The starting design is a 122-residue nanobody (VHH) against the ribosomal silencing factor RsfS from a Rhodospirillaceae bacterium.

Target: MSEILRDAALKVLDERKAENISLIDLSSCSALTDTMIVASGGSARQLGALSGYLRDAFSKLGHKGIRIEGLPQGDWVLVDAGDVIIHLFRPEVRNYYQIEEIWDKKESV

Starting binder: QVQLVESGGGLVQAGGSLRLSCAASGRTFSIRLMGWFRQAPGKERDIVAAIETPVGLTYYADSVKGRFTISRDNAKNTVYLQMNSLKPEDTAVYYCNAGSVDRDTGRFKGSWGQGTQVTVSS

This is the structural model for those sequences.
């Protein structure tokens, strides 16, 4: 299931032109979440739309109970599907905390 | 607004240890990232360590890897920085920072603590 959700999320993000997509495998260090995905969008509206597309894709796979936080402003949107966690950033927020350094370096708990 | 209170700084001899604490308060915010930055006199403020929510993924600057440990107590909304094997080069003001999102509006905000001095003597 988590691989199916992961692949569906990556497909949505790619088709909808999300940028700087990073995938972090958490299966060896988290009991609840197998995958974290980090991506950027050019606007708050795009991040809102991406979160909706992700929810729709997961729903078509029979996965319910998706939690979305960070709307309506959309500076940093969290899509929590349990097995898959997706962080959607505006570029300025991503750069403020040097997110590429923090999460792209594969540090784990 | 998220309010941050640091504690645990002080003077210690090289090779010693200190534990910093940062307690976050605020009811309408979802905290996404908490961490520690430091600033030595005449230098820019640099990231030291961070821990994200909800997974707890951690980050450390190369200069502190193996010596510092960040941890989180979610029940208390508190993060800790355990600093071992301290060196004079670690002397700085240490600032807690939280990246949070307002639960009602979705607006992002970075919040800073007041800072706590760490001084490592040789």
């Amino acid at each position: 299931m988590s691989e199916i959700l992961r692949d569906a999320a990556l497909k949505v993000l790619d088709e909808r032109k999300a940028e700087n997509i990073s995938l972090i495998d958490l299966s060896s260090c988290s009991a609840l979440t197998d995958t974290m995905i980090v991506a950027s969008g050019g606007s708050a509206r795009q991040l809102g739309a991406l979160s909706g597309y992700l929810r729709d894709a997961f729903s078509k796979l029979g996965h319910k109970g998706i939690r979305i936080e960070g709307l309506p402003q959309g500076d940093w949107v969290l899509v929590d599907a349990g097995d898959v966690i997706i962080h959607l950033f505006r570029p300025e927020v991503r750069n403020y905390y040097q997110i590429e350094e923090i999460w792209d370096k594969k540090e784990s708990v | 607004q998220v309010q941050l209170v640091e504690s645990g700084g002080g003077l210690v001899q090289a090779g010693g240890s200190l534990r910093l604490s940062c307690a976050a308060s605020g009811r309408t915010f979802s905290i996404r990232l908490m961490g520690w930055f430091r600033q030595a006199p005449g230098k820019e403020r640099d990231i030291v360590a961070a821990i994200e929510t909800p997974v707890g993924l951690t980050y450390y600057a190369d200069s502190v890897k193996g010596r510092f440990t960040i941890s989180r107590d979610n029940a208390k909304n508190t993060v800790y920085l355990q600093m071992n094997s301290l060196k004079p080069e670690d002397t700085a003001v240490y600032y807690c920072n939280a990246g949070s999102v307002d639960r009602d509006t979705g607006r992002f905000k970075g919040s800073w603590g007041q800072g706590t001095q760490v001084t490592v003597s040789s």

Every structure and binding effect here is computed, and none is measured. Residues are numbered sequentially along each chain, not by an antibody scheme.

The binder's CDR1 meets target strand residues E69 and W76, while CDR2 covers a hydrophobic patch of target L26, M36, L78, I85 and W103. CDR3 reaches from the target loop around Q73 to the aromatic pair Y96 and Y97, with framework residues adding contacts alongside. Each design is made from the best so far, called the template.

## Design 1: G99->Y, V101->M, F108->Y

Binder G99 hydrogen-bonds through its backbone to target Y97, and binder V101 grazes target G70 and W76. Binder F108 nestles among target D75, W76, V93, Y96 and Y97. Following these mutations, predicted binding is reduced, and the template stays. No reliable pose emerges. Larger side chains may crowd CDR3, but their effects cannot be separated.

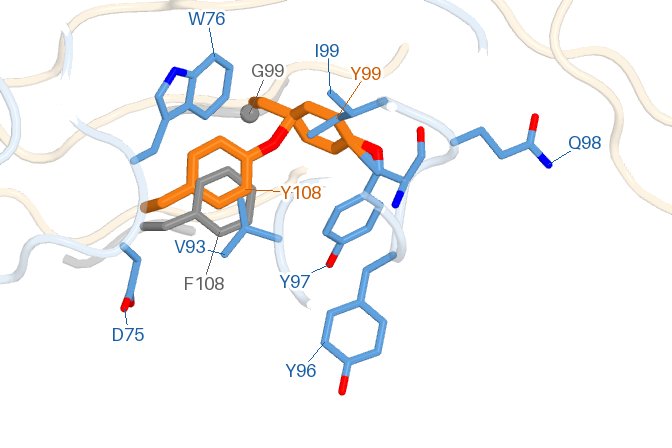
F108->Y and G99->Y near target W76, Y96 and Y97, with old side chains gray, new ones orange and target residues blue. Dashes in these pictures mark polar contacts in a single prediction; the description keeps to bonds found in a majority of the models.

## Design 2: T58->P

In CDR2, T58 hydrogen-bonds to the backbone of target S108. If T58->P is tested, it is expected to come out about level with the template, which is kept. Proline makes no lasting target contact, suggesting that the hydrogen bond contributes little.

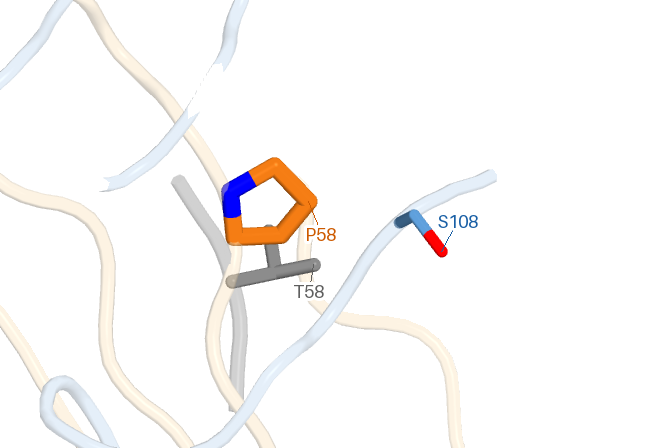
T58->P beside target S108.

## Design 3: A98->W

The backbone of CDR3 residue A98 hydrogen-bonds to target Y97. Carrying A98->W, the binder is predicted to attach far less firmly, and the mutation is dropped. The variant cannot be placed with confidence. A bulky indole probably does not fit without displacing the backbone that holds target Y97.

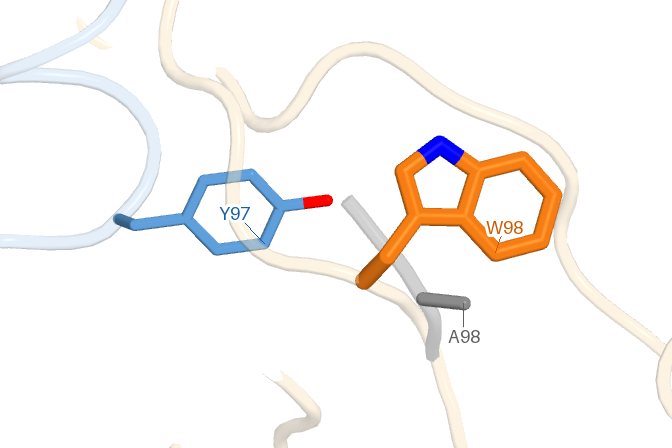
A98->W near target Y97, with the variant laid onto the template's pose.

## Design 4: E52->T, G99->E, G110->F

Binder E52 rests against target M36 and W103. In CDR3, G99 bonds to target Y97, and G110 skims target Y96 and Y97. Of the template and this variant, the better predicted binder is the template, by far. With the pose uncertain, contacts offer no explanation, though replacing both glycines could cost CDR3 room or flexibility.

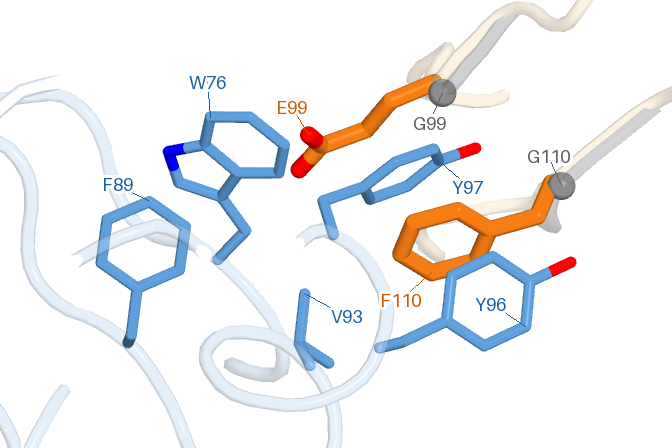
G110->F and G99->E near target W76, Y96 and Y97, overlaid on the template's pose.

## Design 5: R32->F, G110->P

In CDR1, R32 forms a salt bridge with target E69, leans on target W76 and hydrogen-bonds to its backbone. Binder G110 only brushes target Y96 and Y97. The predicted effect of this change on the binder's hold: tighter. This design becomes the template.

Binder F32 lies against target E69, W76 and L78, and binder P110 against target Y96. Elsewhere, binder E52 gains packing and a hydrogen bond with target H87, and binder V55 reaches target I85. Nonpolar packing seems to outweigh the lost salt bridge, and proline may steady CDR3, but neither mutation can be credited alone.

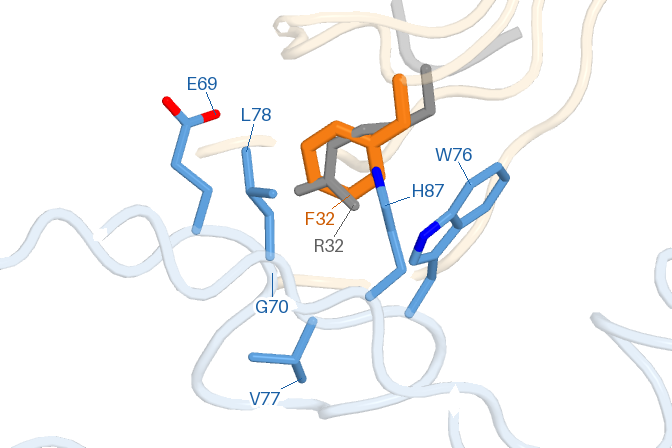
R32->F among target E69, W76, L78 and H87.

## Design 6: T53->Q, L57->T

In CDR2, T53 grazes target H87, and L57 sits against target M36. In silico, the variant's affinity declines relative to the template, which is retained. Binder Q53 still just reaches target H87, while binder T57 makes only faint contact with target L26 and M36. The likelier cost is at position 57, where a short, polar threonine covers the hydrophobic patch poorly.

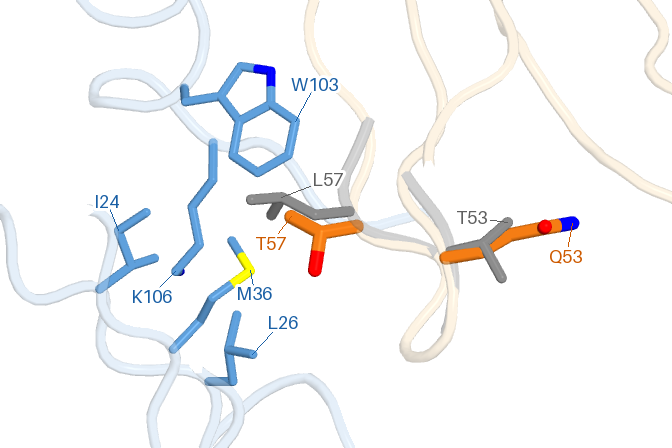
L57->T and T53->Q with target L26, M36 and W103.

## Design 7: G106->S

CDR3 residue G106 lies lightly along the target loop from G70 to D75. Following G106->S, modelled binding is reduced, so glycine stays. Serine presses against target G70, L71 and Q73 and hydrogen-bonds to the L71 backbone, but the backbone bond between binder T105 and target Q73 disappears. Even a small side chain may disturb how the loops align.

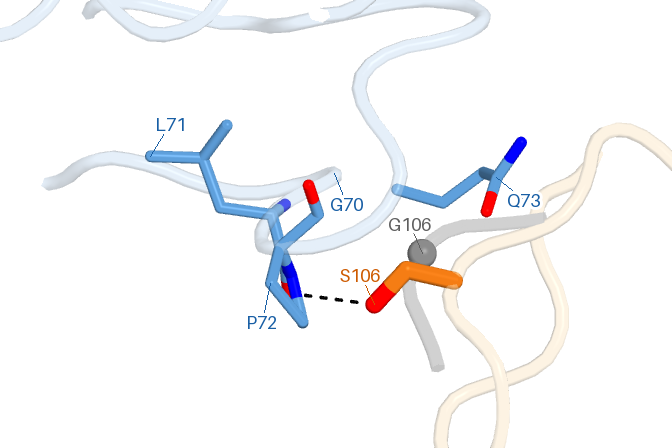
G106->S beside target G70, L71, P72 and Q73.

## Design 8: T53->E, F108->L

Binder T53 has marginal contact with target H87. Binder F108 sits among target W76, V93, Y96 and Y97, its backbone bonded to target D75. If tested, this pair is expected to come out far behind the template, and it is set aside. No dependable pose is found. Leucine may fill the aromatic site less well, though the added charge could also matter.

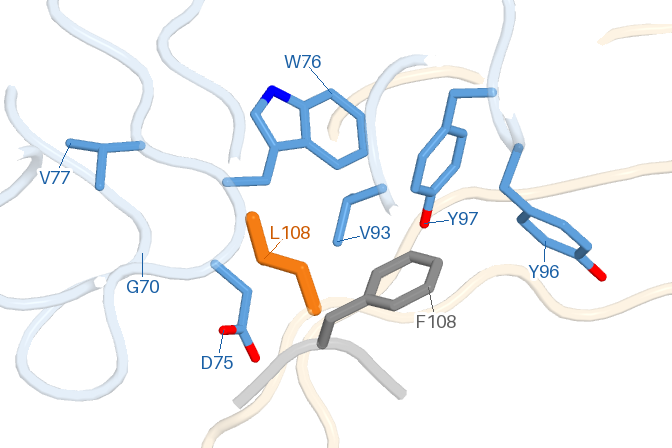
F108->L among target D75, W76, V93, Y96 and Y97.

## Design 9: G106->D

Binder G106 skirts the target's G70 to D75 loop. Carrying G106->D, the binder is predicted to attach much less firmly, leaving the template unchanged. The pose shifts, and aspartate only grazes target Q73 and D75. Binder T105 and R107 lose their backbone bond and packing, respectively, with target Q73. As with serine, the turn seems to resist a side chain, and repulsion from target D75 may add to the cost.

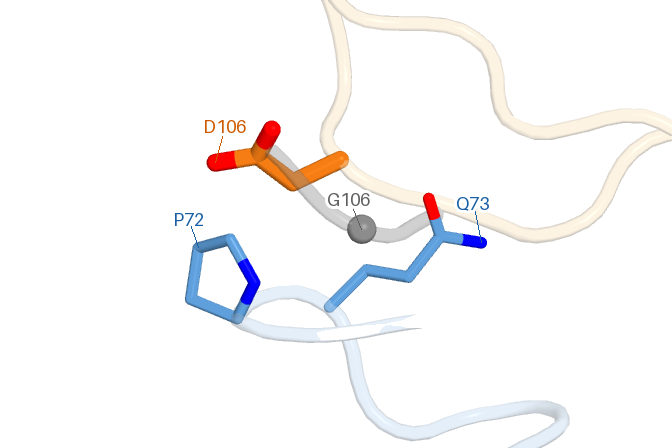
G106->D near target P72 and Q73, with the old binder laid onto the new pose.

## Design 10: T53->W, P54->T, N97->T

In CDR2, T53 brushes target H87, and P54 rests on target L78 and I85. In CDR3, N97 both contacts and hydrogen-bonds to target Y97. Between template and variant, the better predicted binder is the variant, and all three mutations carry forward.

Binder W53 has no stable target contact, T54 keeps target I85, and T97 preserves the interactions with target Y97. Binder F32, L57 and P110 gain packing with target H87, L26 and Y97, respectively, while binder V55, G99 and R107 lose interactions with target M36, Y97 and Q73. The loops may settle differently, but the contacts single out no cause.

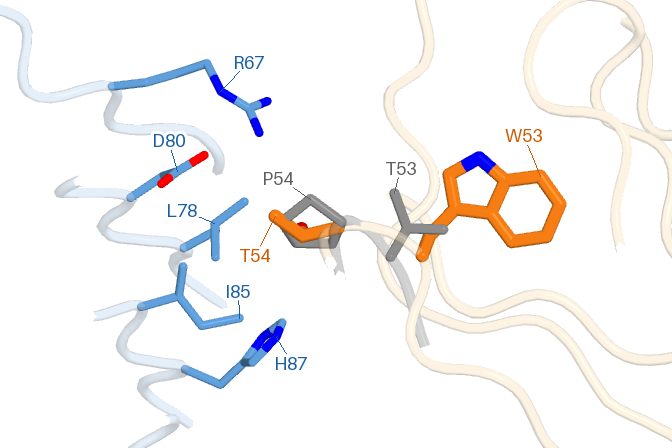
P54->T and T53->W near target L78, I85 and H87.

## Design 11: E52->R, G106->L, P110->A

Binder E52 lies against target M36, H87 and W103, hydrogen-bonding to the histidine. Binder G106 skims the target loop around P72, and binder P110 meets target Y96 and Y97. The modelled effect on the binder's hold: far looser. The template stands, and the variant has no trustworthy pose. Charge reversal, a crowded turn and lost proline packing are all plausible causes.

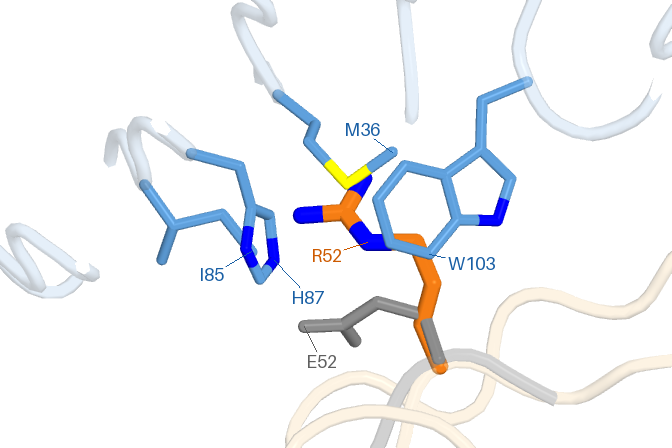
E52->R near target M36, H87 and W103, superimposed on the template's pose.

## Design 12: L33->K, A50->I

In CDR1, L33 contacts target W76, Y97 and W103, and in CDR2, A50 touches target I102. In silico, affinity falls steeply relative to the template, and neither mutation is kept. The pose is uncertain. Burying lysine's charge among aromatic rings is probably costly, and isoleucine may add crowding.

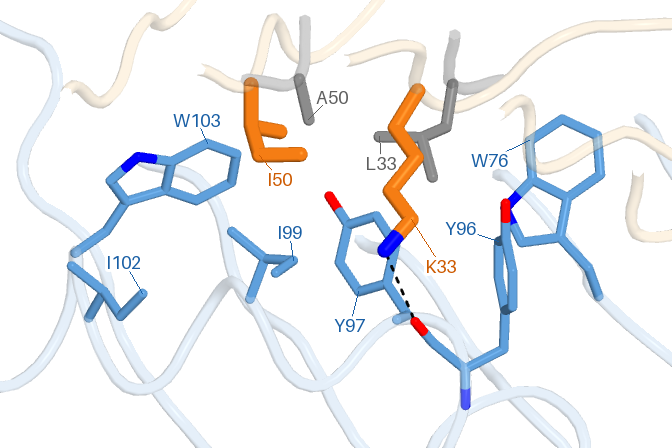
L33->K and A50->I with target W76, Y97, I102 and W103.

## Design 13: A50->M, E52->I, T97->L

Binder A50 touches target I102, while binder E52 and T97 hydrogen-bond to target H87 and Y97, respectively. Following these mutations, predicted binding is greatly reduced, and the template stays.

Binder M50 still meets target I102. Binder I52 contacts target I102 and W103 but leaves M36 and H87, and binder L97 has no consistent partner. Losing the polar contacts at 52 and 97 may explain the drop, even though binder T54 picks up a bond to target H87.

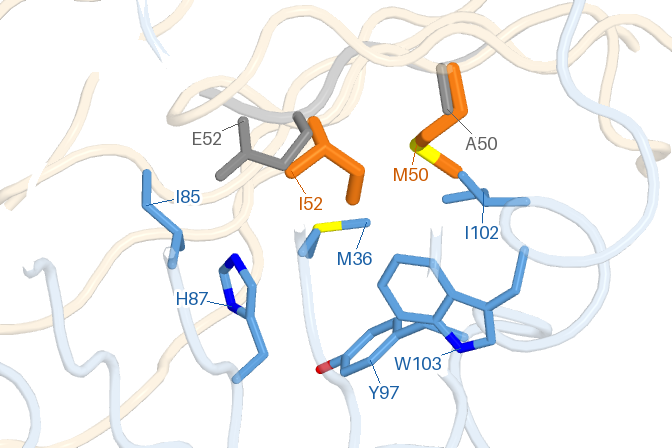
E52->I and A50->M with target M36, H87, I102 and W103.

## Design 14: R107->N

CDR3 residue R107 makes only glancing contact with target Q73. If R107->N is tested, it is expected to come out ahead of the template, so it is carried forward.

Asparagine touches target Q73 just as lightly. Elsewhere, binder L33 and I47 gain target I99, and binder F37 gains target Y97, while binder F32, L33 and I47 lose target H87, W103 and I102, respectively. The local contacts do not explain the improvement, which may be indirect.

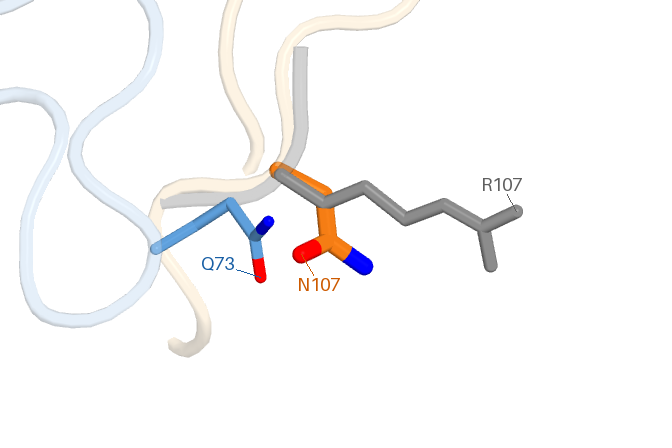
R107->N beside target Q73.

## Design 15: F32->W, L33->I, E52->L

Binder F32 covers target E69, W76 and L78, and binder L33 meets target W76, Y97 and I99. Binder E52 bonds to target H87 beside M36 and W103. Carrying these mutations, the binder is predicted to attach far less firmly, and they are discarded.

The pose moves. Binder W32 adds a hydrogen bond to target E69, but binder I33 loses steady contact and L52 retains only target M36. The losses at 33 and 52 probably outweigh anything tryptophan offers.

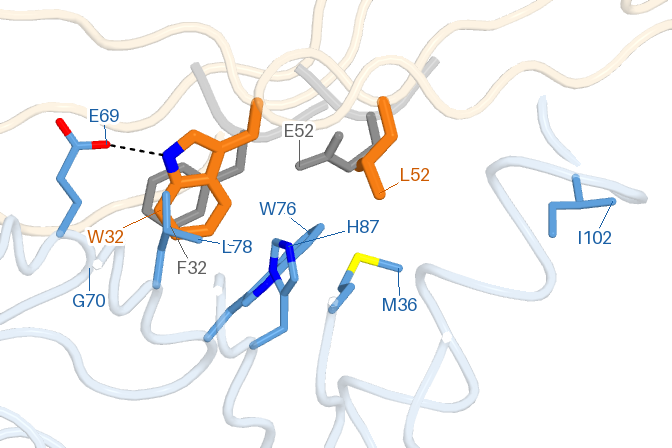
F32->W and E52->L with target M36, E69, W76 and H87.

## Design 16: G106->N

In this template, binder G106 forms a backbone-to-backbone hydrogen bond with target L71. Of the two, template and variant, the template is by far the better predicted binder. Asparagine loses that bond and merely brushes target P72 and Q73. Binder L33 and I47 also let go of target I99, and new framework contacts with target Q98 apparently do not compensate. The turn again seems to need glycine's size or backbone freedom.

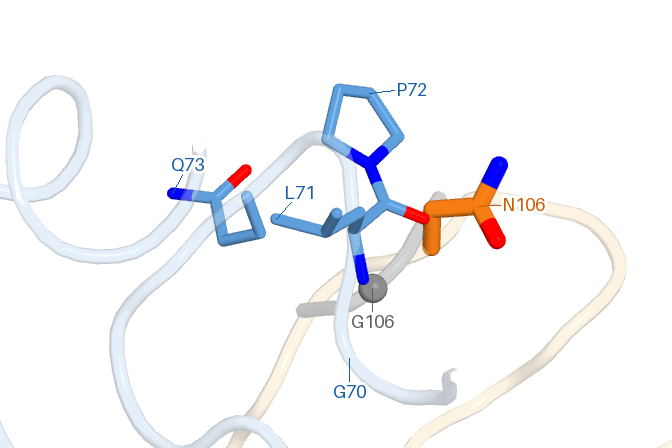
G106->N beside target G70, L71, P72 and Q73.

## What the predictions favor

The best overall is design 14, predicted to bind far better than the start, with a confidently modelled interface. It carries R32->F, T53->W, P54->T, N97->T, R107->N and G110->P.

Final binder: QVQLVESGGGLVQAGGSLRLSCAASGRTFSIFLMGWFRQAPGKERDIVAAIEWTVGLTYYADSVKGRFTISRDNAKNTVYLQMNSLKPEDTAVYYCTAGSVDRDTGNFKPSWGQGTQVTVSS

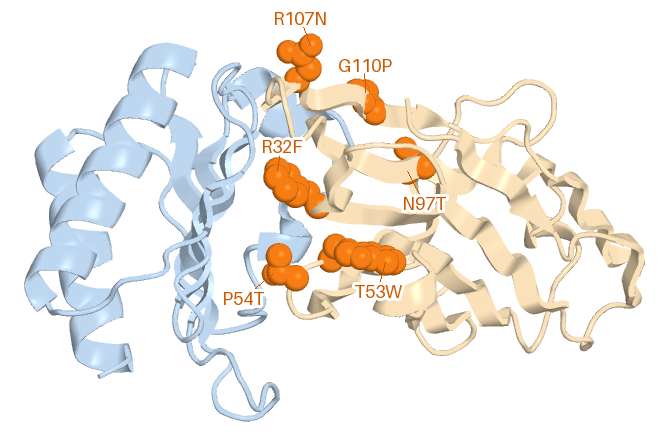
The whole final complex, with the target pale blue, the binder pale orange and side chains that differ from the start as orange spheres.

The predictions favor nonpolar cover for the target's W76, Y96 and Y97 region, supplied by binder F32, L33, F108 and P110 with framework F37 and W112. Binder V55 and L57 provide similar cover around target L26 and M36. Within these surfaces, polar partners appear useful: binder E52 for target H87, and a small hydrogen-bonding residue at binder 97 for target Y97. These preferences rest on modelled contacts and grouped mutations, so individual contributions remain uncertain.

Single mutations give the clearest advice for the binder. The predictions favor glycine at 106 against the target's L71 to Q73 loop, alanine over bulky tryptophan at 98, and asparagine over arginine at 107, while 58 tolerates proline. Less directly, they argue against enlarging binder G99, putting a charge at 33, shortening L57, or replacing E52 or F108.